# Nanobody mutants against a Sporomusaceae response regulator receiver protein

Target sequence: MAKVRILVVDDSPFIHKAVARFFENDEKFEIVGSAYNGKEGSAMYFELKPDVVIMDIVMPIMDGLAAAQEILSKDSQARIIIQSGMQDDELVKKARQMGIKEFILKPVKEGELKKIISALVYNR

Starting nanobody, numbered sequentially like the target: EVQLVESGGGLVQPGGSLRLSCAASGRTSSIYYMGWFRQAPGQEREFVALINLEDGITDYSDSAKGRFTISRDNAKNTVYLQMNSLKPEDTGVYFCAAEGTDRYYGYYWGQGTQVTVSS

Backbone model:
């Protein structure tokens, strides 16, 4: 049975280690790539063709909205989960206007993340 | 708005121990991760240890497991890295890092403290 392939796009040195631990030894999910800015994340999306992208909304160089827009402009079926802080309301509104429906608050928790990914992949 | 100051580095013989400290000041209530990274000359900065300040869960690199322990004080303003059974390959500059929710980029770095393990 093929695992759900996940790309993580986040400039945080901590989030990649935390999320990797969530999926260590998991039978349903695997991390297939780690990107540290939006430009790298967009490029890796098309190289790796993941099932889901976990995208931080605030990043240097290219933010998560710009990266999500680039991905969606070329693949309207991309499954993107936006990570946001409590103070990112304006950016979340913009993401919703782009059609993104899945959001998770920082700090990301294992149970919530796995539930959202499952809903996004299996209920579509 | 968060400042991180490391201390406790120094010269030690193989097999020895050091305890690093990282004091956080400023808007520390918004921080949810703190941790340690290290950098040897000519190498990229590599992960050593982290602690989640909300639930106390810790994680370590493979090279640190069993030898290093990250901990925090009760006020969550200071984290420590106890380093035991030190090896020459542990030599490098050790950086404290913190991540929180109240800044645009969300994370901060200290200035680093030198650890040298040699005979």
């Amino acid at each position: 049975m093929a695992k759900v392939r996940i790309l993580v796009v986040d400039d945080s040195p901590f989030i990649h280690k935390a999320v990797a631990r969530f999926f260590e030894n998991d039978e349903k999910f695997e991390i297939v790539g780690s990107a540290y800015n939006g430009k790298e994340g967009s490029a890796m999306y098309f190289e790796l063709k993941p099932d889901v992208v976990i995208m931080d909304i605030v990043m240097p160089i290219m933010d998560g909205l710009a990266a999500a827009q680039e991905i969606l402009s070329k693949d309207s079926q991309a499954r993107i989960i936006i990570q946001s802080g409590m103070q990112d309301d304006e950016l979340v509104k913009k993401a919703r206007q782009m059609g993104i429906k899945e959001f998770i608050l920082k700090p990301v928790k294992e149970g919530e993340l796995k539930k959202i990914i499952s809903a996004l992949v299996y209920n579509r | 708005e968060v400042q991180l100051v490391e201390s406790g580095g120094g010269l030690v013989q193989p097999g020895g121990s050091l305890r690093l400290s990282c004091a956080a000041s400023g808007r520390t209530s918004s921080i949810y991760y703190m941790g340690w990274f290290r950098q040897a000359p000519g190498q990229e900065r590599e992960f050593v240890a982290l602690i989640n300040l909300e639930d106390g869960i810790t994680d370590y690199s493979d090279s640190a497991k069993g030898r290093f322990t990250i901990s925090r004080d009760n006020a969550k303003n200071t984290v420590y890295l106890q380093m035991n059974s030190l090896k020459p390959e542990d030599t490098g500059v050790y950086f404290c890092a913190a991540e929180g929710t109240d800044r645009y980029y969300g994370y901060y770095w200290g200035q680093g403290t030198q650890v040298t393990v040699s005979s």

All structures and binding effects described here were computed, and none was measured.

## 1. Mutant E99D, Y104R, Y107P

With these CDR3 mutations, the mutant came out ahead of the starting design in the prediction and became the current lead. The shorter Asp99 preserved the hydrogen bond to target Ser12 and the packing on target Phe14. Binder Pro107 gave up the tyrosine's contacts with target Asp11 and Ser12, kept Pro13 and gained Phe14, a nonpolar pair suited to its ring. Arg104, like its predecessor, only grazed the target.

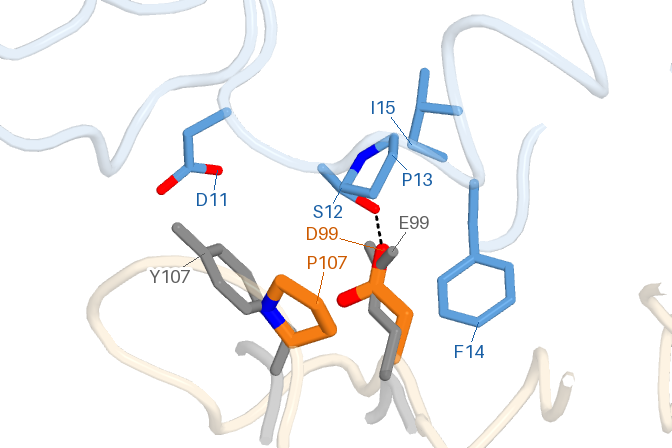
Y107P and E99D near target Asp11 to Ile15, with old side chains gray, new ones orange and target residues blue. These views use one predicted model apiece and draw its polar contacts as dashes; the text goes by what most predictions agree on, which may be fewer bonds.

## 2. Mutant E54Y, D59L, T101E

The prediction placed this mutant ahead, making it the current lead. In CDR2, Tyr54 and Leu59 maintained the packing on target Pro107 and Arg21, respectively. In CDR3, Glu101 left target Lys106, where threonine had rested, to lie against Gly85 and Met86 and hydrogen-bond to the Met86 backbone. That anchor may have helped, as may an aromatic ring against proline.

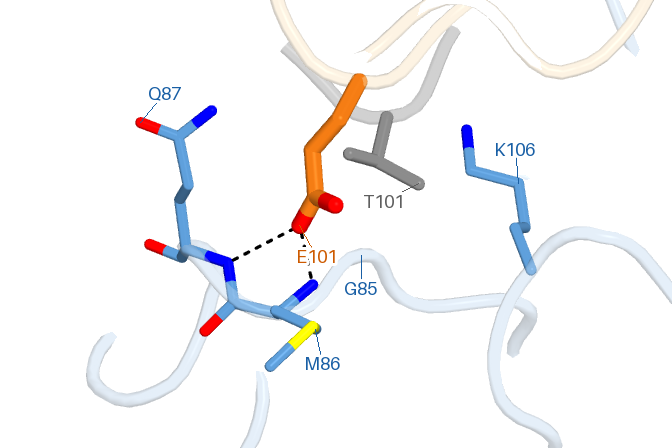
T101E beside target Gly85, Met86 and Lys106.

## 3. Mutant I57F, L59D, E101T

This combination fell behind the current lead in the prediction and was dropped. Phe57 reached target Arg21, whereas isoleucine had made no stable contact, and Asp59 formed a salt bridge with the same arginine. Thr101, however, returned to target Lys106, forfeiting the Gly85 and Met86 contacts. That loss plausibly outweighed the new CDR2 interactions.

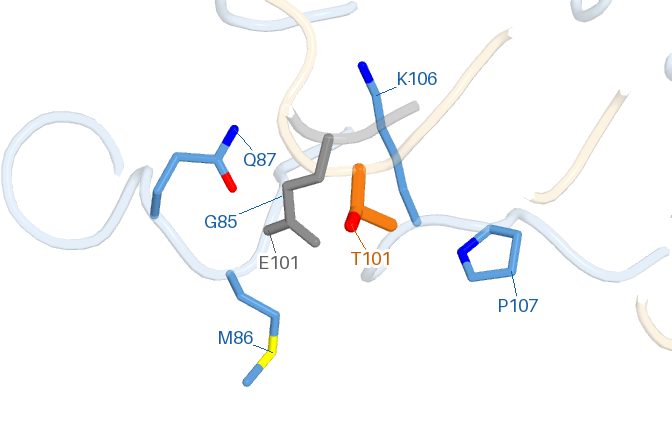
E101T with target Gly85, Met86 and Lys106.

## 4. Mutant Y33W, R104S, Y105L

These mutations came out far behind in the prediction. No reliable binding arrangement emerged, so the new contacts were unknown. In the current lead, Tyr33 of CDR1 bridged target Phe14 and Pro107, Tyr105 covered target Val58, Met59 and Pro60, and Arg104 was peripheral. Tryptophan may have been too bulky for the first site, or leucine too small for the second.

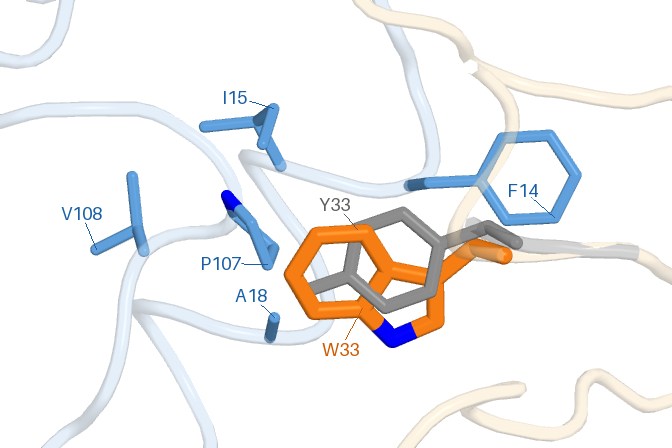
Y33W near target Phe14 and Pro107.

## 5. Mutant Y32I, Y33A, M34L

Changing these CDR1 residues left the mutant far behind in the prediction, without a dependable model of the complex. Tyr32 had lain against target Lys106 and Pro107, while Met34 had only brushed target Phe14. Removing the rings at 32 and 33 together probably stripped away much of the loop's packing surface.

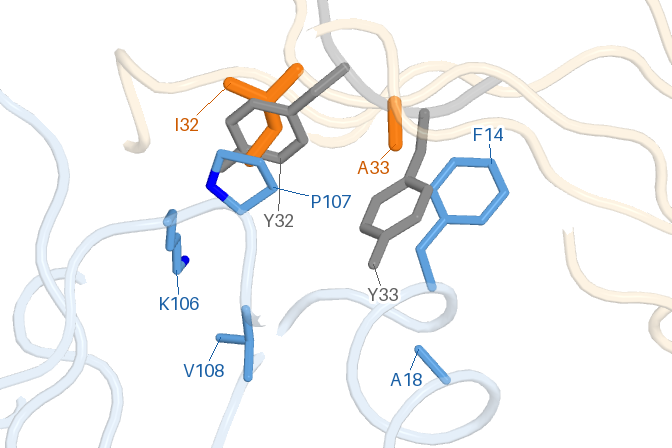
Y33A and Y32I near target Phe14, Lys106 and Pro107.

## 6. Mutant Y33E, A97D, Y105A

The predicted result was far behind the current lead, and the nanobody could not be placed with confidence. Tyr33 and Ala97 had both touched target Phe14, so the mutations would put carboxylates beside a hydrophobic ring, where shedding water is costly. Ala105 also lacked the tyrosine's reach across target Val58 to Pro60.

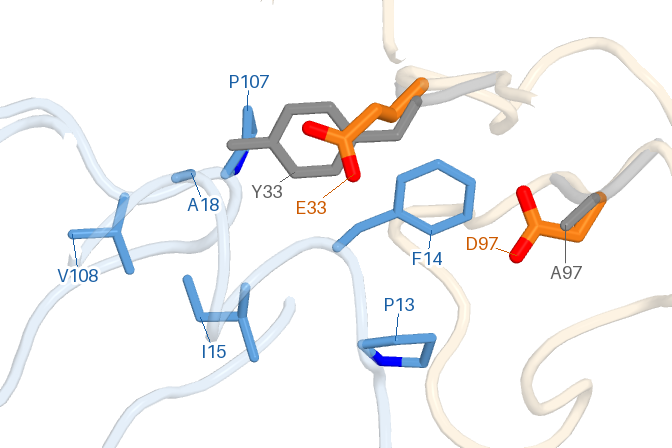
Y33E and A97D, overlaid on the earlier design's pose, near target Phe14 and Pro107.

## 7. Mutant I57F, L59D, G100S, E101Y

This mutant came out ahead in the prediction and was carried forward as the current lead. Phe57 packed along a target helix at Ala18, Arg21 and Phe22, and Asp59 paired with the charge of Arg21. Tyr101 retained target Gly85 and Met86 and added Lys106, moving the hydrogen bond from the Met86 backbone to that of Lys106. Ser100, like glycine, made no lasting contact.

Mutant 3 had carried the same CDR2 mutations, so the difference between them lay at positions 100 and 101. The broad reach of tyrosine was the likelier explanation, although serine could have influenced the loop's shape.

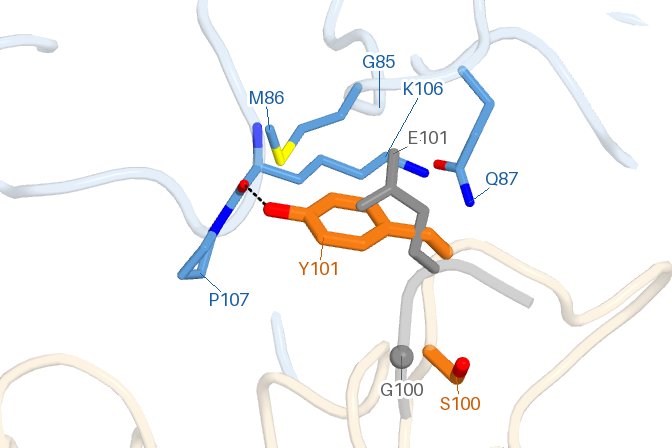
E101Y and G100S beside target Gly85, Met86 and Lys106.

## 8. Mutant Y32D, D59Q, Y101M

In the prediction, this set finished far behind the current lead, with no trustworthy docked structure. It removed both tyrosines that had packed on target Lys106, and neutral glutamine could not reproduce the salt bridge to target Arg21. Any of these losses could have contributed.

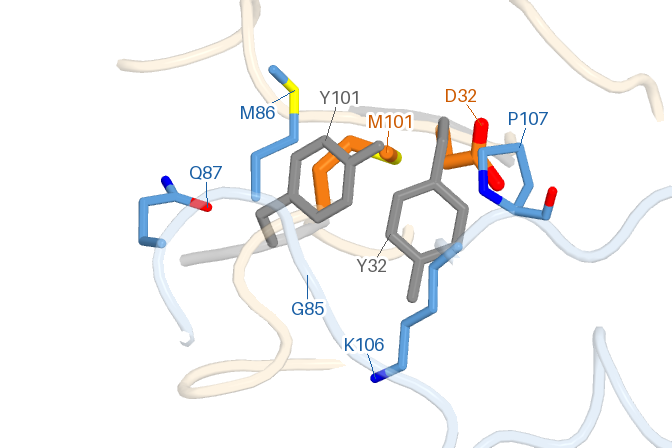
Y101M and Y32D, overlaid on the earlier design's pose, near target Met86, Lys106 and Pro107.

## 9. Mutant Y32L, M34L, R103L

The prediction put this mutant far behind and left its orientation uncertain. Arg103 in CDR3 had formed salt bridges with target Asp10, Asp11 and Asp56, despite the nearby positive charge of Lys106. Leucine offered that acidic cluster no partner, a plausible cost alongside the loss of the Tyr32 ring.

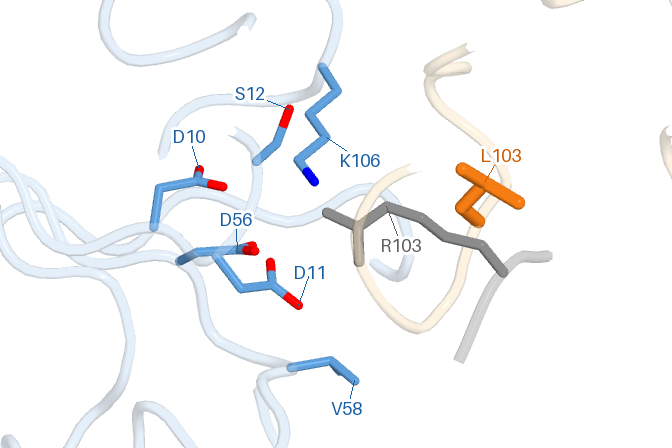
R103L near target Asp10, Asp11, Asp56 and Lys106.

## 10. Mutant Y54D, Y101T, P107I

Here the mutant came out behind the current lead in the prediction. Asp54 scarcely reached target Pro107, on which tyrosine had packed. Thr101 kept target Lys106 and made a backbone hydrogen bond to Gln87, but lost Gly85 and Met86, as in mutant 3. Binder Ile107 added target Ser12 to Pro13 and Phe14. Elsewhere, Tyr32, Tyr33 and Tyr105 lost hold of target Lys106, Pro107 and Val58, respectively, suggesting a wider loosening.

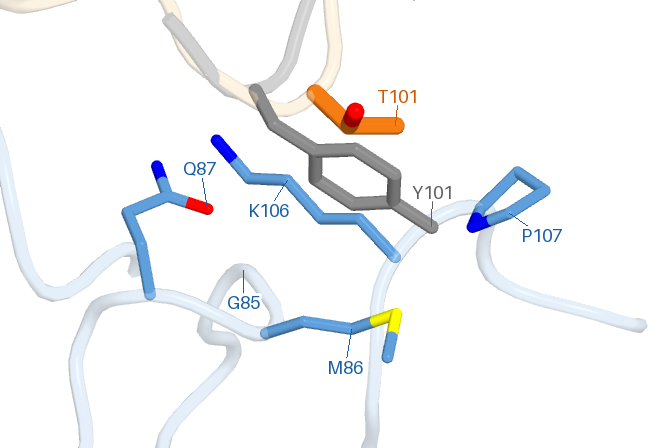
Y101T beside target Gly85, Met86, Gln87 and Lys106.

## 11. Mutant Y32M, Y54Q, R103F

This trio trailed far behind in the prediction. Met32 held target Pro107 but not Lys106, and neither Gln54 nor Phe103 made a stable contact, so the salt bridges to the aspartate cluster vanished. Tyr33 also left target Pro107, and Phe57 left target Ala18 and Phe22. Arg104 gained packing on target Val58 and a salt bridge to Asp88, apparently too little to compensate.

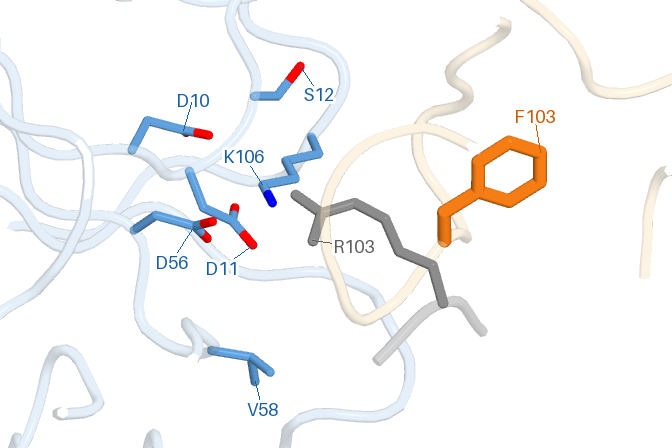
R103F near target Asp10, Asp11 and Asp56.

## 12. Mutant L50Y, D99Q, P107I

These mutations ended far behind the current lead in the prediction. Local contacts did not explain this: Tyr50 added target Lys17 to Phe14, Gln99 kept the bond to target Ser12, and Ile107 added Ser12. Framework Trp109 also gained target Pro13. However, Tyr32 lost target Lys106, and Tyr33 and Tyr54 lost target Pro107. Larger side chains around target Phe14 may have tilted the nanobody away from that loop.

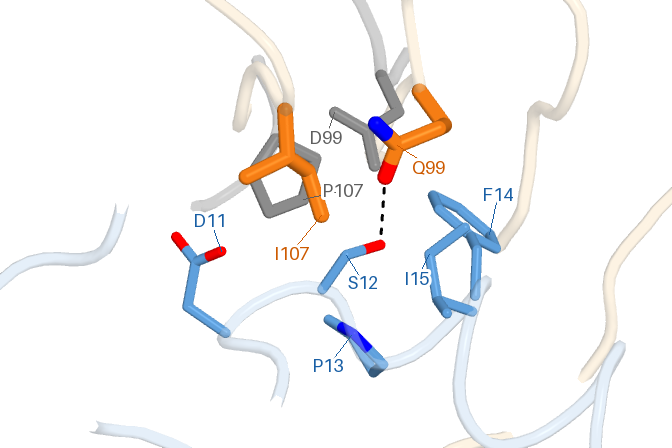
P107I and D99Q near target Ser12, Pro13 and Phe14.

## 13. Mutant Y54V, A97I, A98V

The mutant came out far behind in the prediction. Val54 still touched target Pro107 and Ile97 still touched target Phe14, while Val98 lost alanine's faint contact with that ring. Binder Asp99 and Pro107 parted from target Phe14, and Tyr33 from target Pro107. The branched residues at the base of CDR3 may have displaced their neighbors.

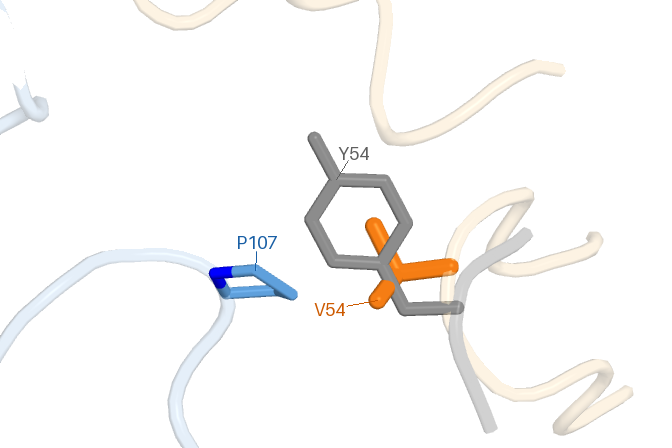
Y54V beside target Pro107.

## 14. Mutant G35A, F57H, A98G

Far behind in the prediction, this mutant yielded no credible complex. Gly35 and Ala98 had only skimmed target Phe14, but adding or removing a methyl group there could have disturbed the nanobody's own packing. Histidine, more polar than phenylalanine, may also have suited the target's Ala18, Arg21 and Phe22 patch less well.

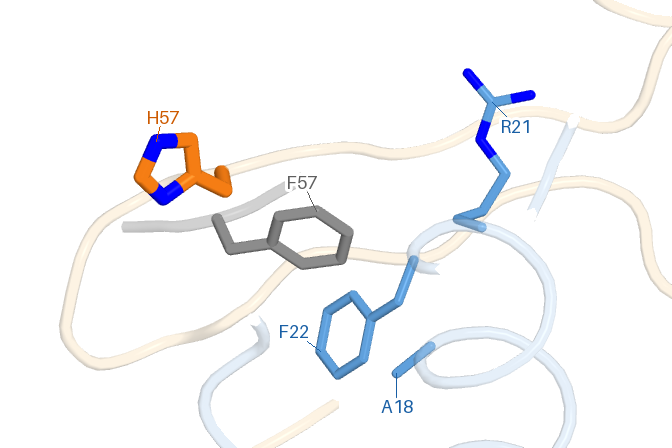
F57H near target Ala18, Arg21 and Phe22.

## 15. Mutant Y54I, A97Y, Y101Q

The prediction left this mutant far behind the current lead, with its position on the target unresolved. Tyr97 introduced a large ring where alanine had met target Phe14, possibly crowding it. The other mutations removed the aromatic surfaces that had rested on target Pro107 and across Gly85, Met86 and Lys106.

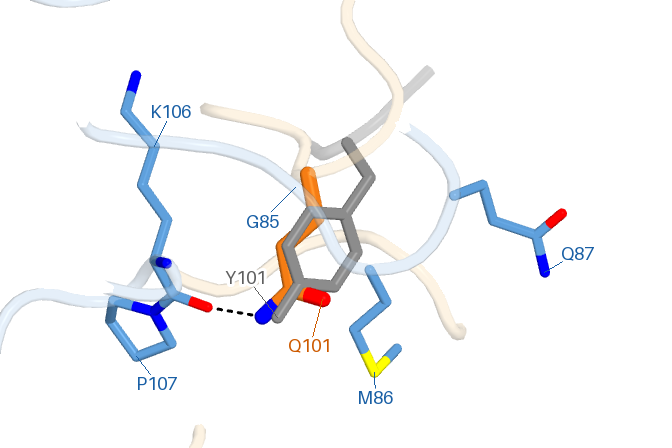
Y101Q near target Gly85, Met86 and Lys106.

## The best design and what the predictions favored

Mutant 7 was the best overall, finishing far ahead of the starting design with a confidently predicted interface. It carried E54Y, I57F, E99D, G100S, T101Y, Y104R and Y107P, with the original Asp59 restored.

Final sequence: EVQLVESGGGLVQPGGSLRLSCAASGRTSSIYYMGWFRQAPGQEREFVALINLYDGFTDYSDSAKGRFTISRDNAKNTVYLQMNSLKPEDTGVYFCAADSYDRRYGPYWGQGTQVTVSS

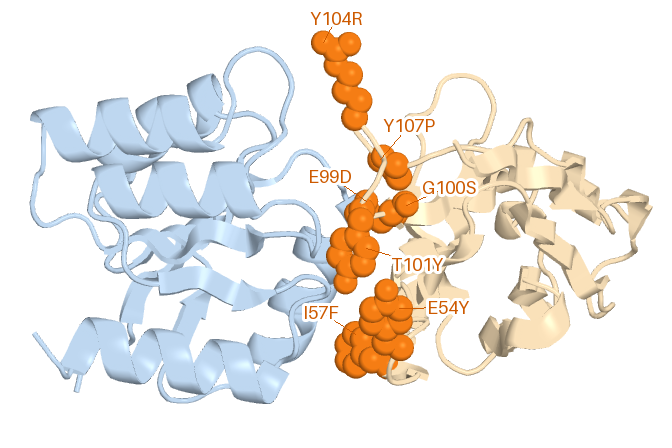
The final complex, with the target pale blue, the binder pale orange and side chains that differ from the start as orange spheres.

Because mutations were made in groups, the preferences at individual positions remained inferences. Around target Pro13 and Phe14, the predictions favored a close, largely nonpolar fit from binder Tyr33, Phe37, Leu50, Ala97 and Pro107, with Asp99 bonding to target Ser12. They favored tyrosines at 32, 33, 54 and 101 around target Lys106 and Pro107, the last also spanning Gly85 and Met86, and another at 105 over target Val58 to Pro60. Phe57 and Asp59 supplied a ring and a negative charge at target Arg21, while Arg103 supplied a positive charge to target Asp10, Asp11 and Asp56.

The predictions disfavored combinations that replaced these aromatic residues, removed the charge at 103, or put extra bulk or new charge beside target Phe14. Added local contacts did not pay off when the hold on target Lys106 and Pro107 slipped.